A binder for this site had to cover a helical surface of mixed chemistry, where leucine, isoleucine and tyrosine side chains lay among charged and polar ones. Burying the oily groups is generally rewarding, but covering a polar group costs energy unless a new partner replaces the water it loses. The target was a bacterial RNA polymerase sigma-70 ECF-like HTH domain-containing protein, and the binder was a helical minibinder of 65 residues. Every structure and binding outcome described here was computed rather than measured.

Target sequence: MSDVTELLLRWNSGDELARASLIEHIYSELNTIAARHLANERHEVELQPNSLVHEAYLKLIDMNRINWQGRAHFLAIAAKVMRDILVDKARQRNAAKRDGGQRITLTGIPVAMDNPPTDALMIHNALEQLAEIDPDRAQLVELRFFGGLTIEETAVVMKSSPATVKRNWDIARGWLYRALKQRDST

Starting binder sequence: SAEEEFAREVRRLRKRKPADATLAEFMAAAARLMARLEARGYRFDFEIKRAMMDEAYRVFKEPPQ

Modelled complex:
């Protein structure tokens, strides 16, 4: 059992010292997850990786006694929280452009889009569409691509076999690559 | 103010930290300091807490002297 897993289980039991100790052990993991999310943005994001980590940490602490099942479960939730933060920031940025500046309309679409795509928002929308068709595959993308969970860790979270995860990951990765390449074409 | 007290204490933590202290160790000490201030009755909204954590990170990254 990893030190992080033990601390998470003690946090479930109300051990506030375990909670206070968690930031030391998981900070590098959260930085890695944040870096993965930010590396997928084609445009400069105003949010620094460490600020994303701090925001995610505070949101996770405020979740009030999630029944943590171990490190892999924590990383899965952290990856989701970070994606949601980036989506919210992208939506706020797009709304501010509409409200705070003159619309620049070359064709009425690329610059004047009321909801112009960012990479985080495009990925979020693509994952929502995938989840409507294949929720397990959408979860797999979240865990593997954004959370950085290994095949074995992913299999534990999804209650599946490593062989099944590996095969489905090859398919899901192809889908994600095509979705991301589509953003480059527009 | 409580934010000013936090900033002073964070700089004291930085001055006293061992030379080999990691970022994670420092940020954990800063988080415990924030919790102690809350236990004393200070109330921080989410954005203030995030800014306090960002400040602790900035203080850790400052070059020595």
């Amino acid at each position: 059992m990893s030190d992080v897993t033990e601390l998470l289980l003690r946090w479930n039991s109300g051990d506030e010292l375990a909670r206070a100790s968690l930031i030391e052990h998981i900070y590098s993991e959260l930085n890695t997850i944040a870096a993965r999310h930010l590396a997928n943005e084609r445009h400069e994001v105003e949010l620094q990786p460490n600020s994303l980590v701090h925001e995610a940490y505070l949101k996770l602490i405020d979740m009030n006694r999630i029944n943590w099942q171990g490190r892999a479960h924590f990383l899965a939730i952290a990856a989701k929280v970070m994606r949601d933060i980036l989506v919210d920031k992208a939506r706020q940025r797009n709304a501010a452009k509409r409200d705070g500046g003159q619309r620049i309309t070359l064709t009425g679409i690329p610059v004047a889009m009321d909801n112009p795509p960012t990479d985080a928002l495009m990925i979020h929308n693509a994952l929502e569409q995938l989840a409507e068709i294949d929720p397990d595959r959408a979860q797999l993308v979240e865990l593997r691509f954004f959370g950085g969970l290994t095949i074995e860790e992913t299999a534990v979270v999804m209650k599946s076999s490593p062989a099944t995860v590996k095969r489905n990951w090859d398919i899901a990765r192809g889908w994600l690559y095509r979705a991301l390449k589509q953003r480059d074409s527009t | 103010s409580a934010e000013e007290e936090f900033a002073r204490e964070v700089r004291r933590l930085r001055k006293r930290k061992p030379a080999d202290a990691t970022l994670a160790e420092f940020m954990a000490a800063a988080a415990r300091l924030m919790a102690r201030l809350e236990a004393r009755g200070y109330r921080f909204d989410f954005e203030i807490k995030r800014a306090m954590m960002d400040e602790a990170y900035r203080v850790f990254k400052e070059p020595p002297q």

The binder's second helix lay against the target around E24 and Y27, and its third helix ran along the target's N50 to K59. Each trial introduced mutations into the parent, the best design up to that point. Mutated positions always refer to the binder.

The first trial changed L to Q at position 23, R to I at 32, K to L at 49 and R to L at 50. L23 had rested on the target's Y27, R32 had grazed its A20, K49 had leaned on its L58, and R50 had formed a salt bridge with its E55. When these mutations were introduced, predicted binding was greatly weakened. No reliable pose emerged. Losing a charge pair while making a hydrophobic contact polar was a plausible cause.

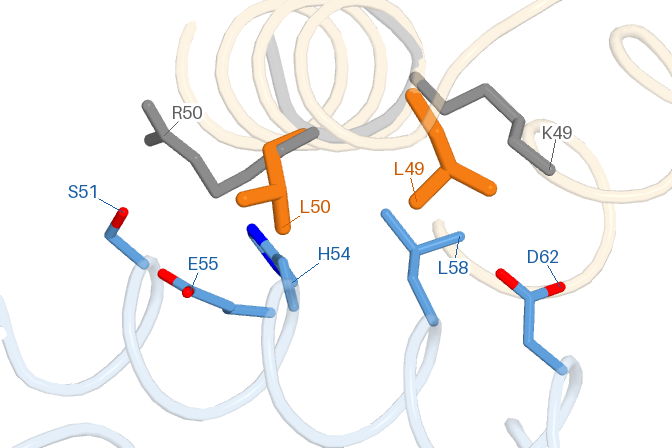
R to L at 50 and K to L at 49 near the target's E55 and L58, with old side chains gray, new ones orange and target residues blue. The close-ups each come from a single predicted structure, whose polar contacts are dashed; some don't hold up in repeat predictions, and the text doesn't count them.

Trial 2 changed A to E at position 35, where alanine had made no steady contact with the target. The mutation was favorable for predicted binding, and this design became the parent. E35 formed a salt bridge with the target's R19, and the binder's A28 settled against the target's E24. The longer, acidic side chain probably helped by reaching a positive charge that alanine could not.

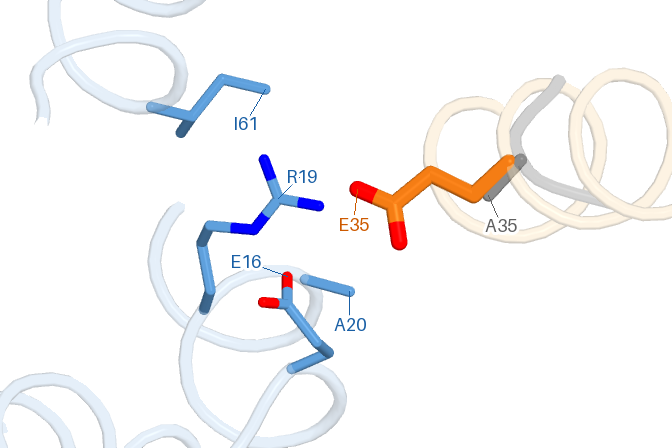
A to E at 35, with the target's E16, R19 and A20.

Trial 3 changed M to L at position 27, E to A at 35, M to L at 53 and D to R at 54. On the target, M27 had touched Y27 and H54, E35 had paired with R19, M53 had touched H54 and Y57, and D54 had hydrogen-bonded to S51 and H54. Here the mutations sharply lowered predicted binding. The complex could not be modelled with confidence. Reverting position 35 surrendered its salt bridge, and arginine could not accept hydrogen bonds as aspartate did, but the blame could not be divided.

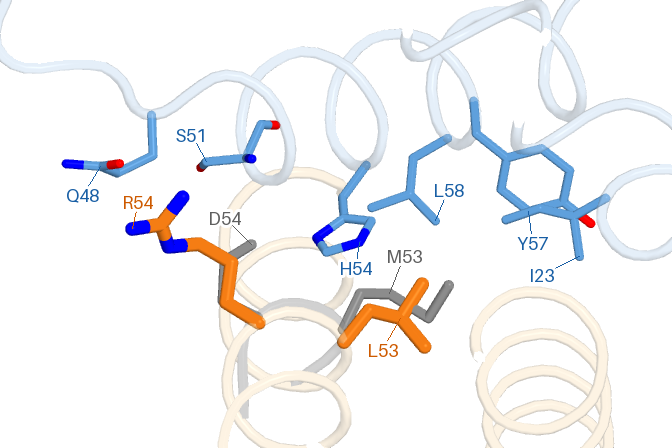
D to R at 54 and M to L at 53, with the target's S51, H54, Y57 and L58.

Trial 4 changed L to Y at position 23, A to V at 24, E to H at 25 and E to G at 35. L23 had contacted the target's Y27, A24 and E25 its E24, and E35 its R19. With these mutations in the parent, modelled binding became much weaker. The binder's placement was uncertain. Extra bulk at 23 and 24 may have crowded the interface, while glycine could not pair with R19.

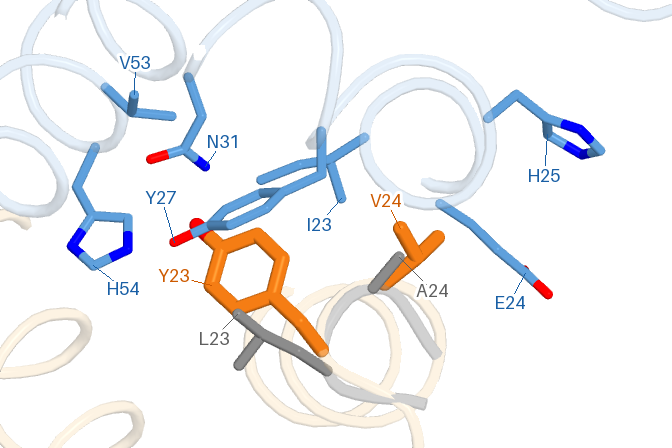
L to Y at 23 and A to V at 24, with the target's I23, E24 and Y27.

Trial 5 changed F to D at position 46 and R to L at 50. F46 had lain across the target's E55, L58 and K59, and R50 against its E55 and L58. The pair was strongly unfavorable for predicted binding, and no dependable pose was found. Trading a broad aromatic ring for a small acid, and removing a positive charge nearby, likely suited the target's E55 poorly.

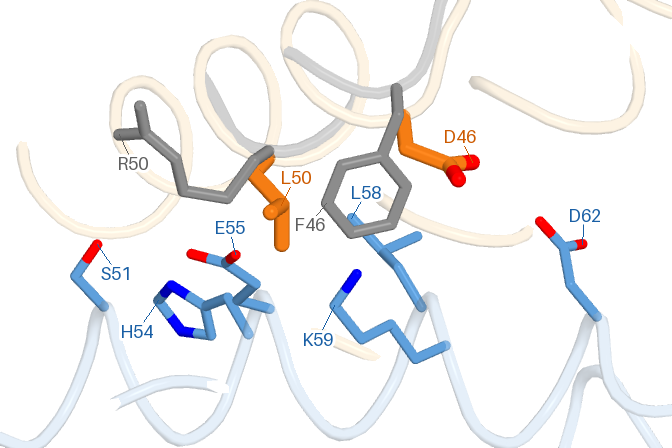
R to L at 50 and F to D at 46, with the target's E55, L58 and K59.

Trial 6 changed A to I at position 31 and M to L at 53. A31 had only brushed the target's Y57, while M53 had rested on its H54 and Y57. Here the mutations raised predicted binding, and both were carried forward. I31 nestled against the target's A20, I23 and Y57, and L53 lay on its H54 and L58. The binder's R32 also gained a hydrogen bond to the target's S21 and a salt bridge with its E24. Better filling of a hydrophobic patch was the likely explanation, although neither mutation was tested alone.

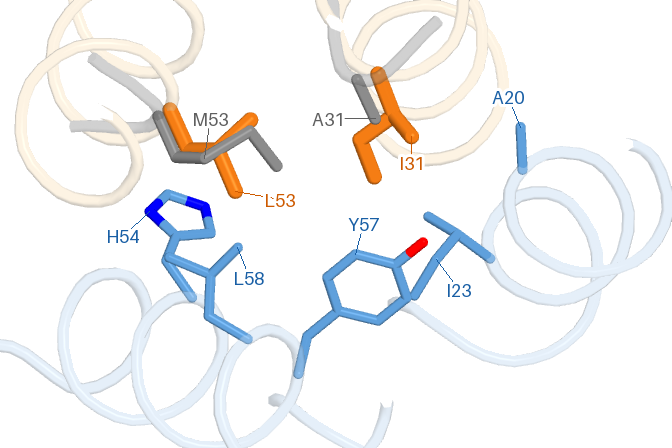
M to L at 53 and A to I at 31, with the target's A20, I23, H54, Y57 and L58.

Trial 7 changed E to Y at position 35, K to Y at 49, R to S at 50 and Y to A at 57. The old residues had met the target's R19, L58, E55 and its N50 and H54 pair, respectively. When these mutations entered the parent, computed binding fell steeply. No convincing complex remained, perhaps because the salt bridge and much of the third helix's contact surface were removed together.

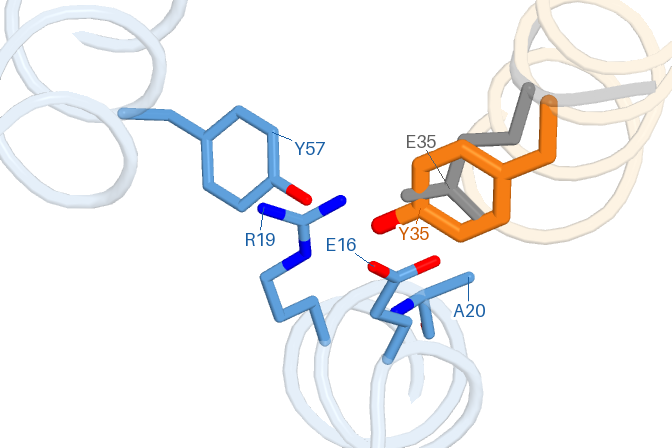
E to Y at 35, with the target's E16, R19 and A20.

Trial 8 changed F to D at position 46 and Y to I at 57. F46 had covered the target's E55, L58 and K59, and the binder's Y57 had lain against the target's N50 and H54. The combination was highly unfavorable for predicted binding. The pose was unresolved. These rings sat at opposite ends of the third helix's contact strip, so replacing both may have loosened its whole length.

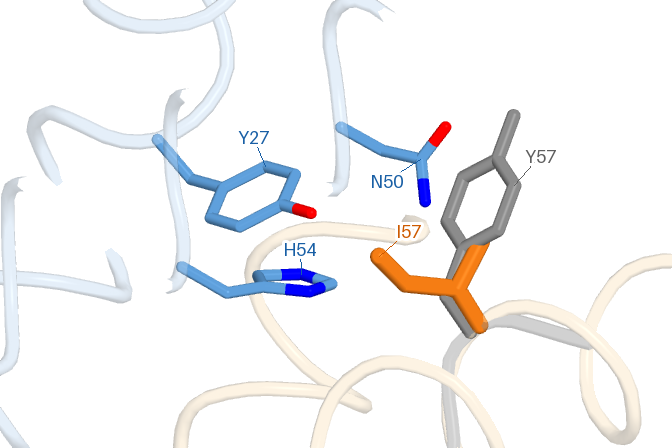
Y to I at 57, with the target's Y27, N50 and H54.

Trial 9 changed A to I at position 24 and I to L at 31. A24 had sat against the target's E24, and I31 against its A20, I23 and Y57. Here the mutations lowered expected binding by a wide margin. There was no trustworthy pose to inspect. Isoleucine may have been too large at 24, though leucine's different branching could also have spoiled the fit at 31.

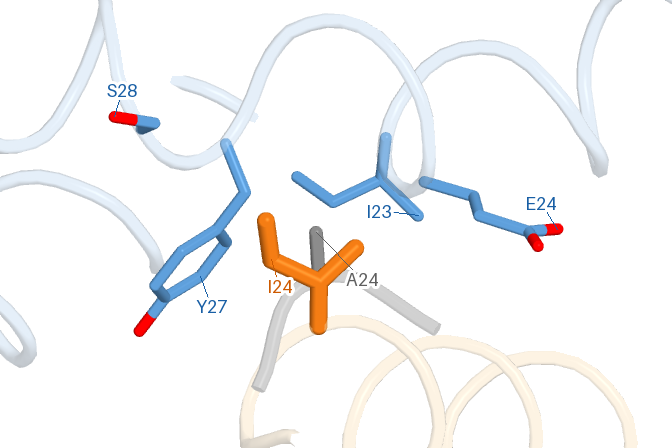
A to I at 24, with the target's I23, E24 and Y27.

Trial 10 changed L to M at position 23, M to A at 34, R to Q at 50 and Y to A at 57. On the target, L23 had touched Y27, M34 had skimmed L58, R50 had touched E55, and the tyrosine had covered N50 and H54. Once these mutations were made, predicted binding was far weaker, with no well-defined pose. Positions 50 and 57 were suspects, since both had also changed in trial 7.

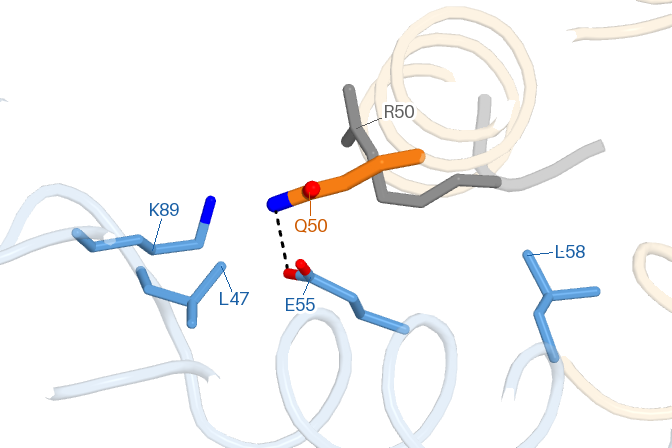
R to Q at 50, with the target's E55 and L58.

Trial 11 changed A to W at position 24 and D to T at 54. A24 had abutted the target's E24, and D54 had hydrogen-bonded to its S51 and H54. The pair was very unfavorable for modelled binding. The binder found no secure placement. Tryptophan probably needed more room than was available, and threonine may not have reproduced aspartate's hydrogen bonds.

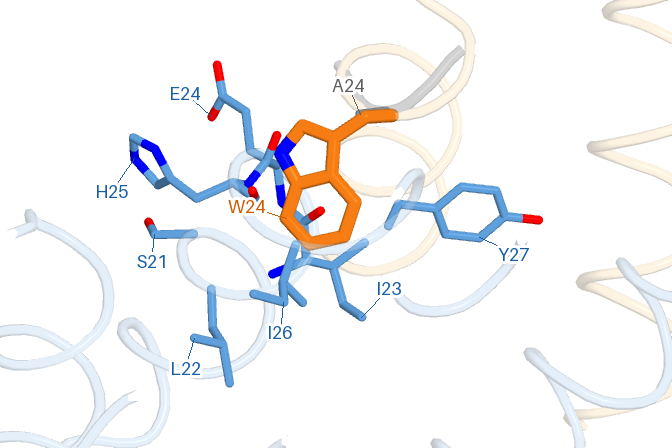
A to W at 24, with the target's I23, E24 and Y27.

Trial 12 changed R to S at position 32, E to K at 35, L to H at 53 and D to Y at 54. On the target, R32 had engaged A20, S21 and E24, E35 had paired with R19, L53 had touched H54 and L58, and D54 had bonded to S51 and H54. Here the mutations cut predicted binding severely, leaving no credible pose. The side chains behind both salt bridges were gone, and lysine would be expected to repel the target's R19.

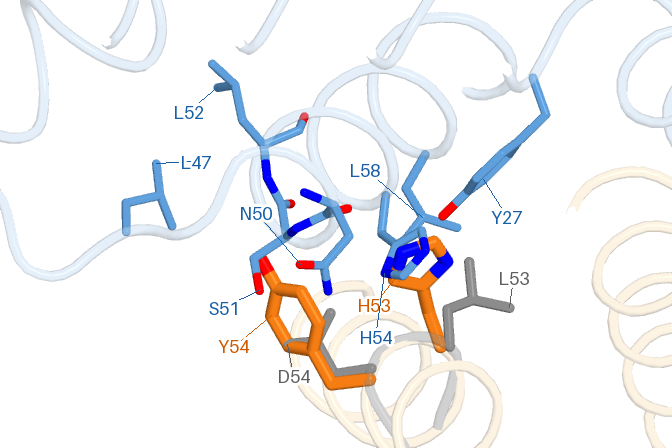
L to H at 53 and D to Y at 54, with the target's S51, H54 and L58.

Trial 13 changed E to P at position 25 and E to D at 35. E25 had made only glancing contact with the target's E24, while E35 had paired with its R19. When these mutations were introduced, predicted binding was essentially unchanged, and the parent was kept. P25 rested on the target's E24, and D35 preserved the salt bridge, suggesting that charge mattered more than exact length at 35. Proline was perhaps tolerated because it lay near the start of its helix.

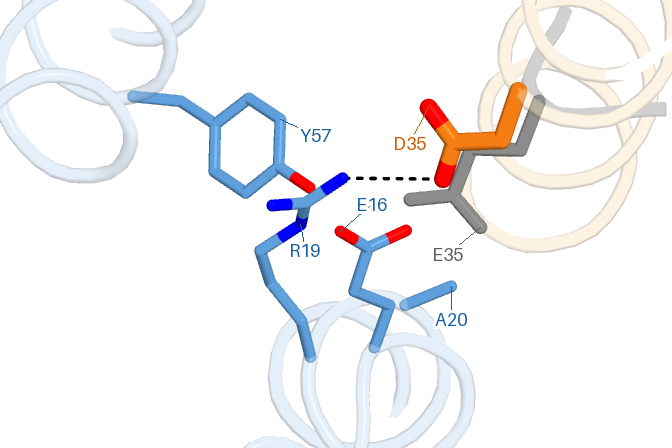
E to D at 35, with the target's E16, R19 and A20.

Trial 14 changed R to M at position 50 and Y to Q at 57. R50 had contacted the target's E55, and the tyrosine its N50 and H54. These mutations were markedly unfavorable for computed binding. No pose could be assigned with confidence. Both replacements were fairly long, so the lost charge or the lost ring may have mattered more than reach.

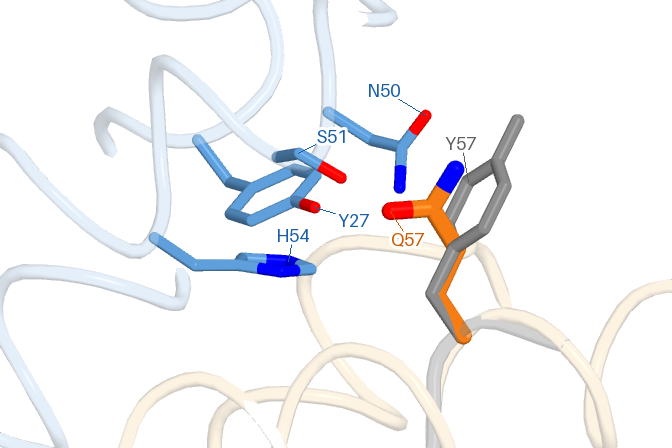
Y to Q at 57, with the target's Y27, N50 and H54.

Trial 15 changed A to K at position 24, I to Y at 31, D to R at 54 and Y to D at 57. On the target, A24 had touched E24, I31 the patch around I23, D54 the S51 and H54 pair, and the tyrosine N50 and H54. Here the mutations greatly lowered predicted binding. The arrangement of the complex was unclear. Crowding at 24 or 31 was plausible, as was the loss of contacts around the target's H54.

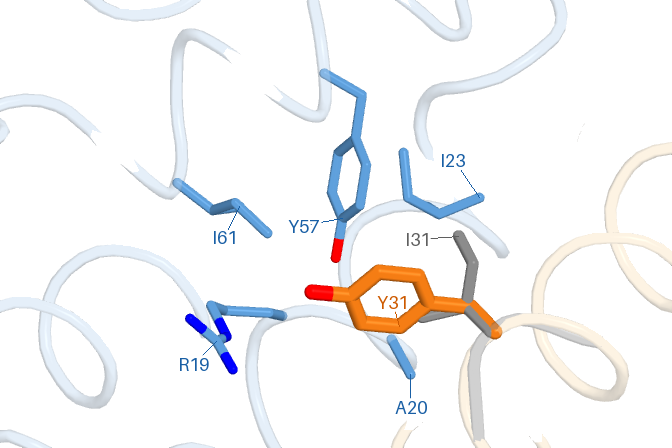
I to Y at 31, with the target's A20, I23 and Y57.

Trial 16 changed K to R at position 15, A to G at 24, E to Q at 25 and I to E at 48. K15 and I48 had made no steady target contact, while A24 had pressed on the target's E24 and E25 had grazed it. When these mutations were introduced, predicted binding improved, and all were kept. G24 lightly touched the target's I23, E24 and Y27, Q25 rested on its E24, and R15 and E48 still lacked steady contacts. Glycine may have eased a tight approach. Glutamine removed a like charge beside the target's E24, but so had proline in trial 13 without a net gain, so the contacts did not settle the cause.

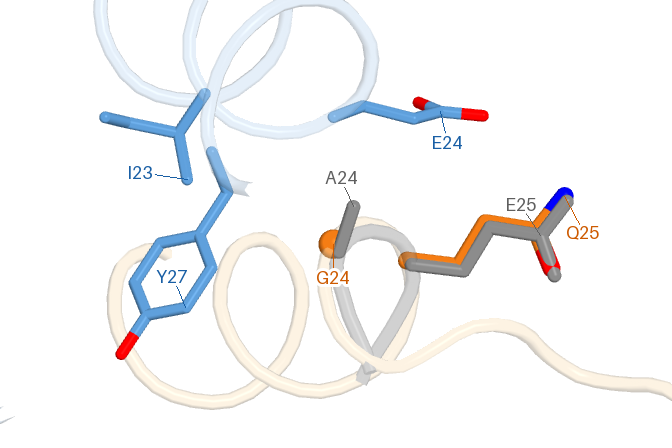
A to G at 24 and E to Q at 25, with the target's I23, E24 and Y27.

That design was the best overall, with a confidently modelled interface and far better predicted binding than the start. It carried the mutations of trials 2, 6 and 16.

Final binder sequence: SAEEEFAREVRRLRRRKPADATLGQFMAAAIRLMERLEARGYRFDFEEKRAMLDEAYRVFKEPPQ

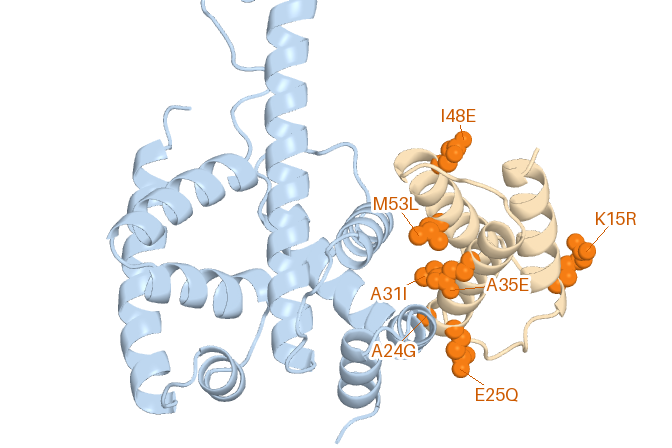
The final complex, with the target pale blue, the binder pale orange and side chains that differ from the start as orange spheres.

On the binder's second helix, the predictions favored an acid at 35 facing the target's R19, the only gain isolated by a single mutation. They also favored isoleucine at 31 for the patch formed by the target's A20, I23 and Y57, and glycine at 24 with glutamine at 25 beside its E24. The best design kept R32 for the target's S21 and E24, and the hydrophobic L23 and M27 for its Y27.

On the third helix, the predictions favored keeping the aromatic F46 over the target's E55, L58 and K59, the long, basic K49 and R50 against its L58 and E55, and leucine at 53 on its H54 and L58. They also favored D54 as a hydrogen-bond partner for the target's S51 and H54, and tyrosine at 57 against its N50 and H54. The changes to avoid were anything larger than alanine at 24, loss of the acid at 35, and replacement of F46, R50, D54 or Y57 in the binder. Each appeared only in designs predicted to bind far worse, but always alongside other mutations, so these cautions remained inferences.